Shaping a nanobody against a fungal cyclin domain

An arginine stands among the greasy helical side chains of this site, with a loop glutamate nearby. The target is a cyclin N-terminal domain-containing protein from Neocallimastigaceae, and the binder is a nanobody. All structures and binding outcomes here are computational estimates, and none has been measured.

Target sequence: MEKKSHKFSKKKSTSSLCDKSGIIGFAAEILTSVLPTSSNDLKHPKTRYLPELYPFIKKIARKCKIDIRTFLYALVYSQRFGEALLSHHKAAVGEYGTNHRIFLASILLAYQYQIDHGMKVNFKLDAKKLSKYTDGVWTEKEVEMMCKALLSTKNFFLDIDDNVVKQFVETHKADLCWYS

Starting nanobody: QVQLVESGGGLVQAGGSLRLSCAVSGRTPGPFVVGWFRQAPGKEREFVATILLFLGVTLYADSVKGRFTISRDTAKNMVFLQMNSLKIEDTALYYCAVNDFGGRFSDVDPDSFDYWGQGTQVTVSS

Co-folded model of the target and the binder:
């Protein structure tokens, strides 16, 4: 396969996403833009210690060893969810933690999509592993249900053809210059 | 079998607050949308608020934005509607409703909801 675009950097021995901190910042911006959310209500026992999106995404990406393709697919899914909401619910809002949940669901669905289509994935991921690195905020069952909620949303879809990632990278190339 | 029981209604002066509760019993696997609807005398049932339970995405009718807040406690299978700055026109029978499966969050039409409570009366006086 030959492309005129830039090639992705090779993976390091510890974690491929540790060396691409720019994508974590970009991911936090993408997830923040999915829909407006409430600020952290420190009286809510479930989410009062939930970190902001950047450190949350960073921890998940590093601890679960998320590869770059899975990560980009997840960002595509997060944007698709936001677009699906806007198509008929411009006034929809989220609680503090909603965009965290969207990220968790998106990353797991991105992993499953690649497995289901016979694509090479060099790590393992499931709802139990994701739940573990939320520091007790969400259970395995809750993570599974987040995925089902995304899938039940009108106009949300999973298909990613060969050009979707290419178009996504081109659209956001100022933020993803290290990838292309 | 899913059953819904509303509580917390009553008489309150304009400008006051009430908190409605909806106890949901019976397990509903899959995506779960909970809604609050209301019906004033002589009027059709109207949408008040919905929540996509496992993501926390909420939607409100324009008439209640900024005054009402939907929330939940998933450990107790409870959904709540906090109603602040109540107006006389908020007087209605308030229902909670859920979809079972196949319902989508985008649907605020009462016909999209599979299970309904019996309602709790809210009366706002001057």
């Amino acid at each position: 396969m030959e492309k005129k675009s830039h090639k992705f950097s090779k993976k390091k021995s510890t974690s491929s996403l540790c060396d691409k901190s720019g994508i974590i910042g970009f991911a936090a911006e993408i997830l923040t833009s999915v829909l407006p959310t409430s600020s952290n209500d420190l009286k809510h026992p479930k989410t009062r210690y939930l970190p902001e999106l950047y450190p949350f995404i960073k921890k998940i990406a590093r601890k679960c060893k998320i590869d770059i393709r899975t990560f980009l697919y997840a960002l595509v899914y997060s944007q698709r969810f936001g677009e699906a909401l806007l198509s008929h619910h411009k006034a929809a809002v989220g609680e503090y933690g909603t965009n965290h949940r969207i990220f968790l669901a998106s990353i797991l669905l991105a992993y499953q999509y690649q497995i289901d289509h016979g694509m090479k994935v060099n790590f393992k991921l499931d709802a139990k592993k994701l739940s573990k690195y939320t520091d007790g905020v969400w259970t395995e069952k809750e993570v599974e249900m987040m995925c089902k909620a995304l899938l039940s949303t009108k106009n949300f879809f999973l298909d990613i053809d060969d050009n979707v990632v290419k178009q996504f990278v081109e659209t956001h190339k100022a933020d993803l210059c290290w990838y292309s | 079998q899913v059953q819904l029981v509303e509580s917390g209604g009553g008489l309150v002066q304009a400008g006051g607050s009430l908190r409605l509760s909806c106890a949901v019993s019976g397990r509903t696997p899959g995506p779960f949308v909970v809604g609050w609807f209301r019906q004033a005398p002589g009027k059709e049932r109207e949408f008040v608020a919905t929540i996509l339970l496992f993501l926390g995405v909420t939607l409100y009718a324009d008439s209640v934005k900024g005054r009402f807040t939907i929330s939940r406690d998933t450990a107790k299978n409870m959904v709540f509607l906090q109603m602040n700055s109540l107006k006389i026109e908020d007087t209605a029978l308030y229902y909670c409703a859920v979809n079972d499966f196949g319902g989508r969050f985008s649907d605020v039409d009462p016909d999209s909801f599979d299970y309904w409570g019996q309602g709790t009366q809210v009366t706002v006086s001057s």

Numbering runs sequentially along each chain, not by an antibody scheme. Changed residues always belong to the binder, and the partners they touch to the target.

Initially, the binder's CDR2 lays Leu55 and Val57 against hydrophobic helical faces and hydrogen-bonds to the loop holding Val93 and Glu95. CDR1 rests on Lys148 and Ala149, and CDR3 reaches Leu85, His88 and His89. Each mutant is built on, and compared with, the best design so far.

Q: Leu52 rests on Ala149, while Leu55 nestles among Phe81, Arg101, Met146, Ala149 and Leu150. Would you expect p.Leu52Glu with p.Leu55Phe to destabilise the complex?

A: Yes, the prediction is severe destabilisation. Phe55 additionally reaches the target's Ile102 and Ala105, but Glu52 only grazes Ala149. A charge beside a greasy surface may be costly, and the ring may crowd the pocket.

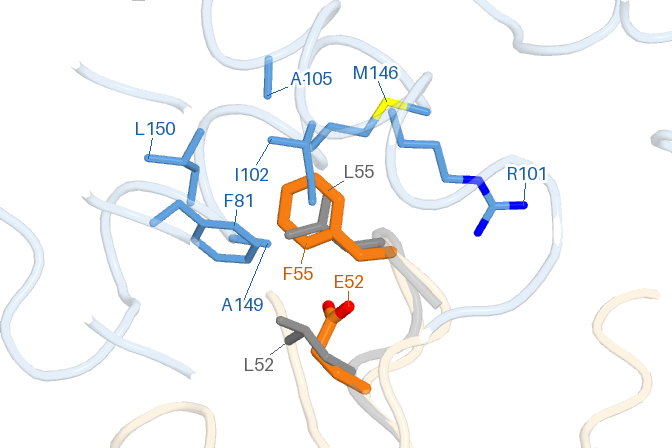
Changes p.Leu55Phe and p.Leu52Glu near Phe81, Arg101 and Ala149, with old side chains gray, new ones orange and target residues blue. These views use one predicted model apiece and draw its polar contacts as dashes; some don't hold up in repeat predictions, and the text doesn't count them.

Q: Pro29 brushes Met145, Phe54 contacts Met145 and Arg101, and Gly56's backbone bonds to Glu95 and Thr98. Is p.Pro29Ile with p.Phe54Arg and p.Gly56Tyr an upgrade?

A: No, a predicted downgrade. Ile29 finds no lasting partner, and Arg54 adds Ala149. Tyr56 leans on Glu95 and Arg101 but loses the backbone bond to Glu95, a plausible cost.

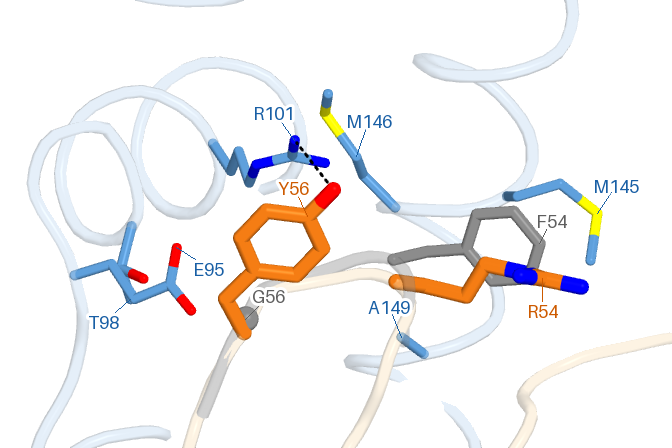
Changes p.Gly56Tyr and p.Phe54Arg near Glu95, Arg101 and Met145.

Q: Gly30 grazes Met145, Asp100 has no regular partner, and Ser106 hydrogen-bonds to His88 and His89. What would you expect p.Gly30Pro, p.Asp100Ser and p.Ser106Asp to do to binding strength?

A: Probably nothing, by the prediction. Pro30 and Ser100 stay clear of the target. Asp106 keeps His89 and drops His88, suggesting that the latter contact is dispensable.

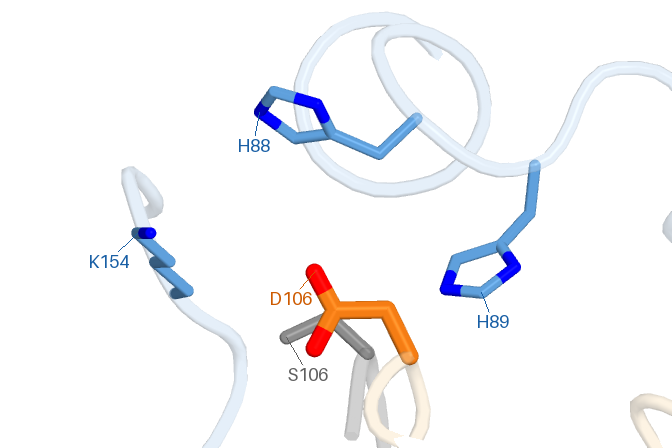
Change p.Ser106Asp beside His88, His89 and Lys154.

Q: Gly30 skims Met145, Leu55 occupies the Phe81 pocket, and Asp107 skims His89. Is it correct that the p.Gly30Ser, p.Leu55Ile, p.Asp107Ser mutant outperforms the best design so far?

A: No, predicted performance is on par. Neither serine holds the target. Ile55 keeps leucine's partners and adds Ile102, so a similarly sized hydrophobe seems tolerable here.

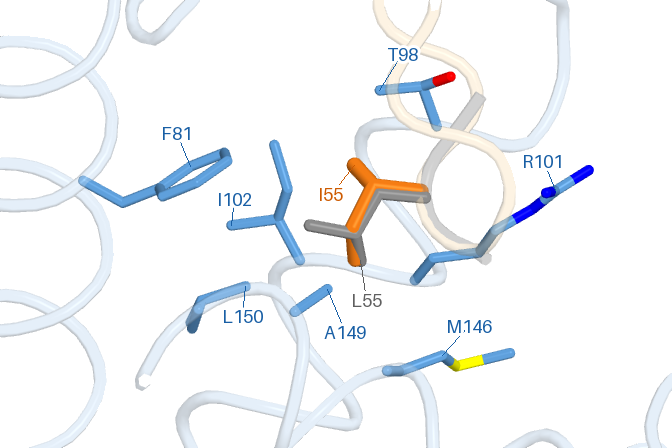
Change p.Leu55Ile among Phe81, Ile102, Met146 and Leu150.

Q: Gly30 lies at the edge of Met145, and Ser106 holds His88 and His89. Any binding benefit from p.Gly30Pro and p.Ser106Asp alone?

A: No predicted benefit, no harm. Pro30 makes no lasting contact, while Asp106 touches His89 and Lys154. The outcome matches the mutant that also had p.Asp100Ser, so that change appears neutral.

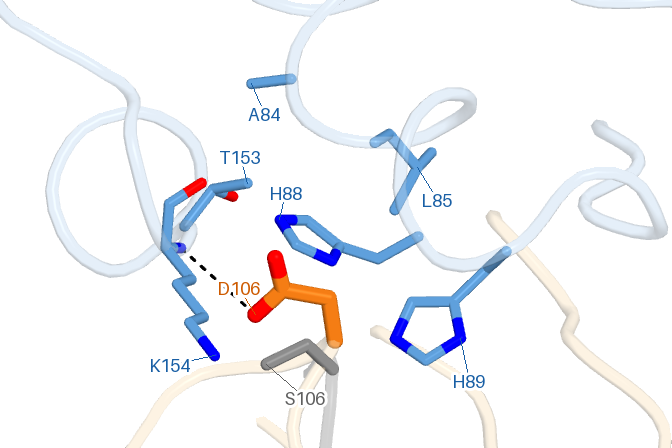
Change p.Ser106Asp near His88, His89 and Lys154.

Q: Gly56 bonds to Glu95 and Thr98, and Arg104 brushes Ser152 and Lys154. Would you expect p.Gly56Asp with p.Arg104Phe to destabilise the complex?

A: Yes, it is likely destabilised. Phe104 lies against Lys154, and Asp56 forms a salt bridge with Arg101. However, Glu95 loses both its backbone bond to position 56 and its salt bridge with the binder's Arg72, which may outweigh the gain.

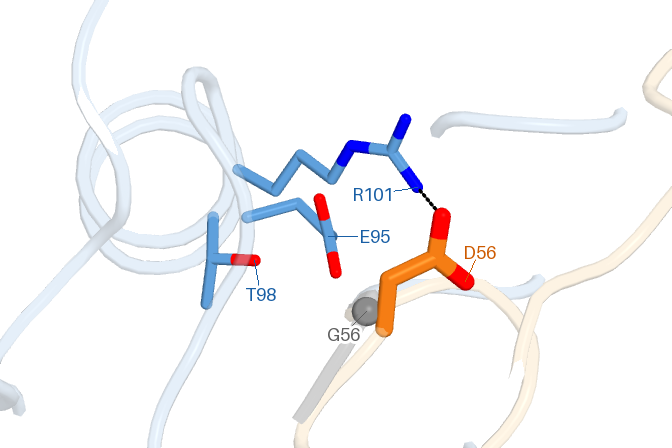
Change p.Gly56Asp beside Glu95, Thr98 and Arg101.

Q: Val57 sits against Leu35, Phe81 and Leu85, and Thr58 bonds to Val93 through both backbone and side chain. Is p.Val57Ile with p.Thr58Leu an upgrade?

A: Yes, a predicted upgrade, and both changes carry forward. Ile57 meets the same hydrophobic patch with an extra carbon. Leu58 keeps the backbone bond and trades the hydroxyl's bond for packing against Val93 and Glu95. Fuller nonpolar coverage probably helps, though neither change is tested alone.

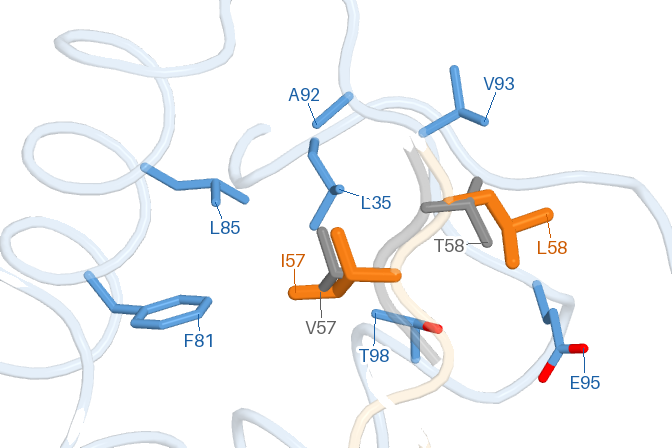
Changes p.Val57Ile and p.Thr58Leu near Leu35, Phe81, Leu85 and Val93.

Q: Leu53 grazes Arg101, Leu55 fills its pocket, and Leu58 covers Val93 and Glu95. What should p.Leu53Lys, p.Leu55Gly and p.Leu58Val do to binding?

A: Weaken it greatly, by the prediction, and no trustworthy bound arrangement emerges. Glycine would leave the pocket empty, the likeliest cause, although lysine near Arg101 could also repel.

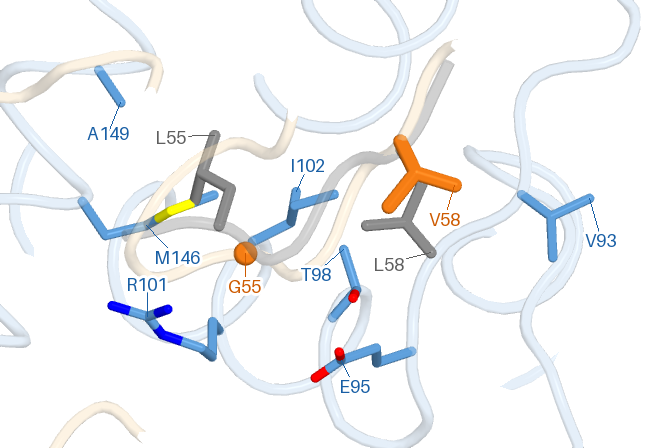
Changes p.Leu55Gly and p.Leu58Val with Val93, Arg101 and Met146.

Q: Leu55's partners include Phe81 and Ala149, and Gly103 skims Ser152 and Thr153. Is it correct that p.Leu55Ile with p.Gly103Thr outperforms the best design so far?

A: No, it is predicted to underperform. Ile55 gains Ile102 but loses Phe81 and Ala149, and Thr103 only brushes Ser152. Since isoleucine is tolerated in the earlier mutant, the cost may come from Thr103 or from a poorer fit beside Ile57 and Leu58.

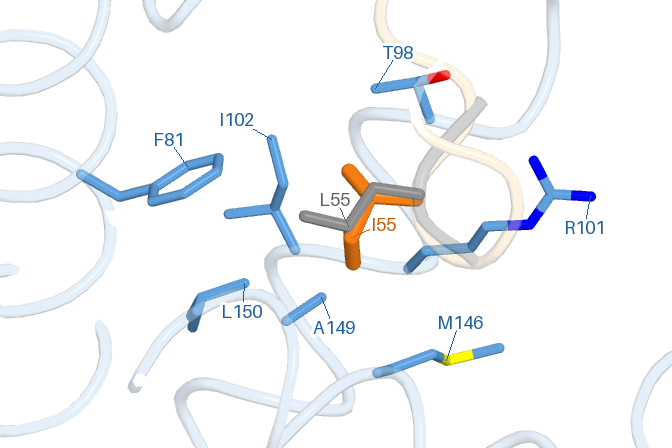
Change p.Leu55Ile among Phe81, Ile102, Ala149 and Leu150.

Q: Leu59 lies along His89, Ala91 and Ala92, while Gly102 has no regular partner. Any benefit from p.Leu59Arg with p.Gly102Gln?

A: Neither benefit nor harm is predicted. Arg59 retains His89 and Ala92, and Gln102 stays unengaged. Position 59 is probably exposed enough to accommodate a charge.

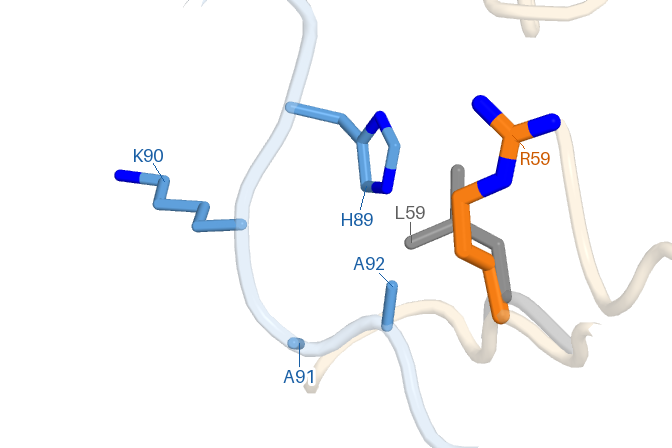
Change p.Leu59Arg beside His89, Ala91 and Ala92.

Q: Phe54 contacts Met145 and Arg101, Gly56 bonds to Glu95 and Thr98, and Phe105 now just skims His89. Would you expect p.Phe54Thr, p.Gly56His and p.Phe105Trp to destabilise the complex?

A: No, stability likely stays the same. Thr54 loses the Arg101 bond but touches Met145, Met146 and Ala149. His56 preserves both backbone bonds and adds a side-chain bond to Glu95. Trp105 reaches Phe81, Leu85, Ser152 and Thr153. The contacts do not explain why these additions bring no gain.

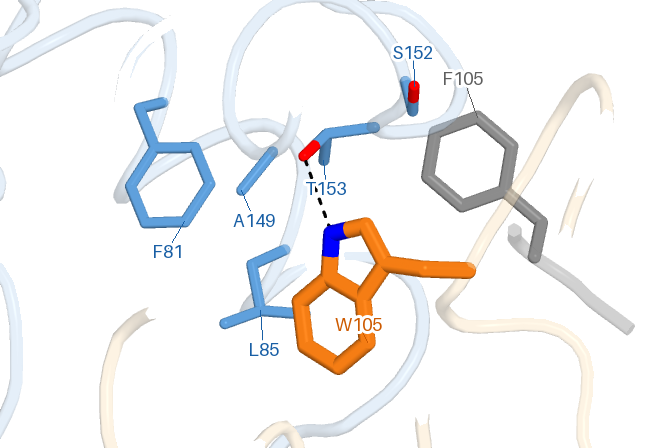
Change p.Phe105Trp near Phe81, Leu85 and Ser152, with the old binder overlaid on the new pose.

Q: Leu55 and Ile57 both touch Phe81, and Leu58 covers Val93 and Glu95. Is p.Leu55Phe with p.Ile57Val and p.Leu58Ala an upgrade?

A: No, a predicted downgrade. Phe55 again reaches the target's Ile102 and Ala105, but Val57 loses Phe81 and Ala58 keeps only its backbone bond. Thinner packing at 57 and 58, crowding at 55, or both may be responsible.

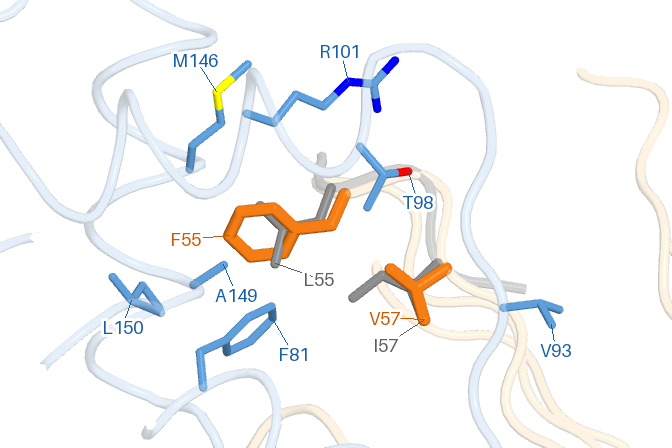
Changes p.Leu55Phe and p.Ile57Val near Phe81, Met146 and Leu150.

Q: Leu52 rests on Ala149, Leu59 lines the His89 loop, and Arg104 now lacks a regular partner. What would you expect of p.Leu52Val, p.Leu59Trp and p.Arg104Glu?

A: Probably no difference in modelled binding. Trp59 touches Leu85, Lys90 and Ala92, and Glu104 meets Lys154. Val52 nearly lets go of Ala149, so losing that contact alone seems unlikely to explain the steep drop in the Glu52 mutant.

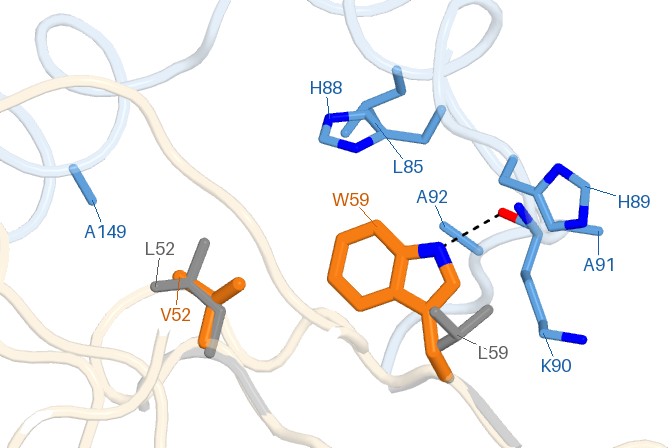
Changes p.Leu59Trp and p.Leu52Val near Leu85, Lys90 and Ala149.

Q: Leu55 reaches Phe81 and Leu150 in its pocket, and Phe105 grazes His89. Is it correct that p.Leu55Tyr with p.Phe105Trp outperforms the best design so far?

A: No, it is expected to underperform. Trp105 again finds Phe81, Leu85 and Ser152. Tyr55 loses Phe81, Arg101 and Leu150, lying instead against Met145, Met146 and Ala149. Its bulky, hydroxyl-tipped ring probably fits the pocket poorly.

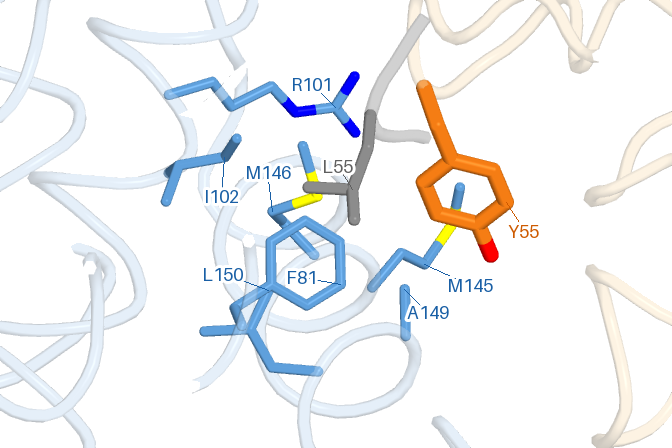
Change p.Leu55Tyr near Phe81, Met145, Met146 and Leu150.

Q: Phe54 contacts Met145 and Arg101, Leu55 sits in its pocket, and Phe105 brushes His89. Any benefit from p.Phe54Tyr, p.Leu55Gly and p.Phe105Leu?

A: None, the set is a major predicted liability, and the binder cannot be placed reliably. Both mutants with Gly55 behave this way, which points to the vacant pocket.

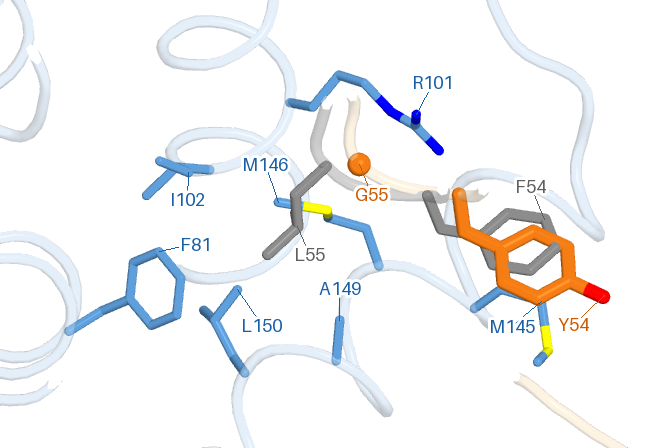
Changes p.Leu55Gly and p.Phe54Tyr with Phe81, Arg101 and Met145.

Q: Ile57 meets Leu35, Phe81 and Leu85, Leu58 covers Val93 and Glu95, and Phe105 skims His89. Would you expect p.Ile57Thr, p.Leu58Thr and p.Phe105Tyr to destabilise the complex?

A: Yes, it is likely destabilised severely, with no dependable model of the bound state. The starting design accommodates Thr58, so suspicion falls mainly on Thr57, which would press a hydroxyl into a greasy patch. Tyr105 could also contribute.

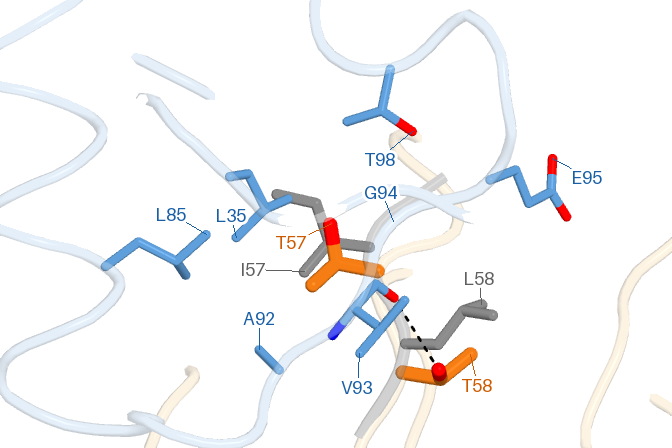
Changes p.Ile57Thr and p.Leu58Thr with Leu35, Leu85 and Val93.

Q: Gly30 now has no lasting contact, and Leu59 touches His89, Ala91 and Ala92. Is p.Gly30Phe with p.Leu59Lys an upgrade?

A: No, more of a predicted sidegrade. Phe30 remains unengaged, while Lys59 keeps Ala92 and bonds to Leu85's backbone. Both positions again appear permissive.

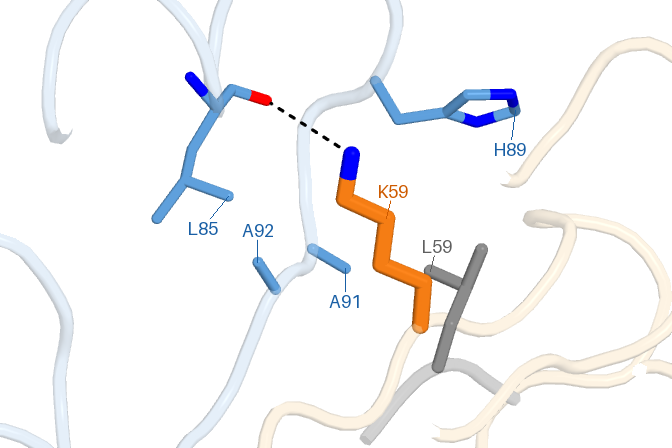
Change p.Leu59Lys near Leu85, His89 and Ala92.

Q: Pro29 has no regular partner, Gly56 bonds to Glu95 and Thr98, and Asp107 grazes His89. What would you expect p.Pro29Glu, p.Gly56Ala and p.Asp107Trp to do to binding?

A: Probably strengthen it, by the prediction, and all three carry forward. Glu29 forms salt bridges with Lys141 and Lys148. Ala56 keeps both backbone bonds while nestling against Glu95 and Arg101, and Trp107 covers Leu85 and His89. The binder's Arg104 also gains a backbone bond to Ser152. Complementary charge and added packing plausibly help, but the credit cannot be divided.

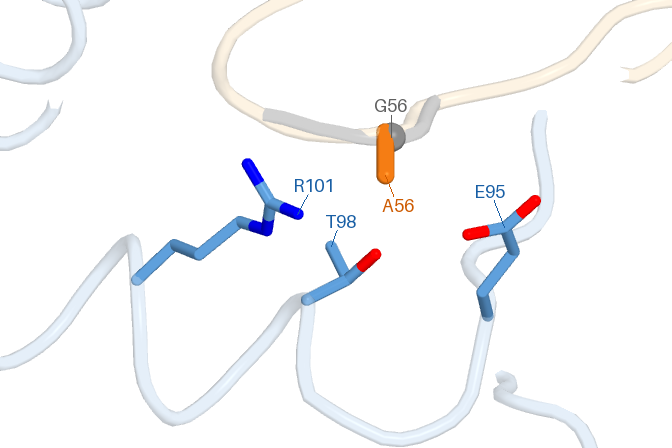
Change p.Gly56Ala beside Glu95, Thr98 and Arg101.

That mutant is the best design overall. It carries p.Pro29Glu, p.Gly56Ala, p.Val57Ile, p.Thr58Leu and p.Asp107Trp, has a confidently modelled interface, and is predicted to bind better than the starting nanobody.

Final sequence: QVQLVESGGGLVQAGGSLRLSCAVSGRTEGPFVVGWFRQAPGKEREFVATILLFLAILLYADSVKGRFTISRDTAKNMVFLQMNSLKIEDTALYYCAVNDFGGRFSWVDPDSFDYWGQGTQVTVSS

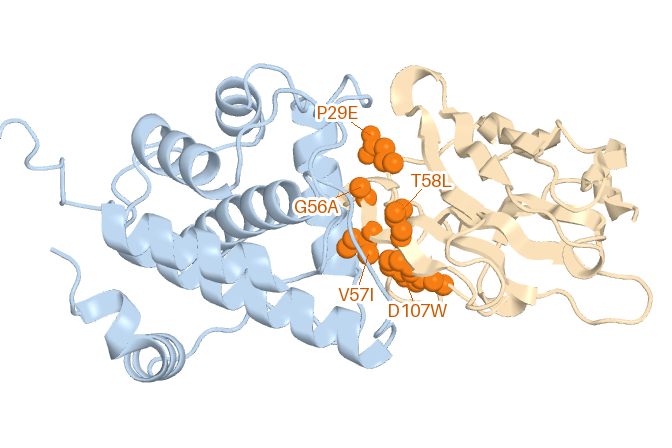
The whole final complex, with the target pale blue, the binder pale orange and side chains differing from the start as orange spheres.

For this target, the predictions favor an interface carried by CDR2. Binder position 55 suits a medium aliphatic side chain, preferably leucine, in the pocket formed by Phe81, Arg101, Met146, Ala149 and Leu150. Isoleucine at 57 with leucine at 58 suits the neighboring hydrophobic patch and the Val93 loop. Position 56 does best when its backbone bond to Glu95 survives, as with glycine, alanine or histidine. Around this core, the favored combination pairs alanine at 56 with an acid at 29 facing the target's lysines and a large aromatic at 107 over Leu85 and His89. Binder positions 30 and 59 tolerate variety without evident gain.

Judging from changes made in combination, the predictions disfavor glycine or aromatic rings at 55, a polar residue at 57, tyrosine or aspartate at 56, and possibly an acid at 52. Extra contacts do not appear to compensate for disturbing the CDR2 core.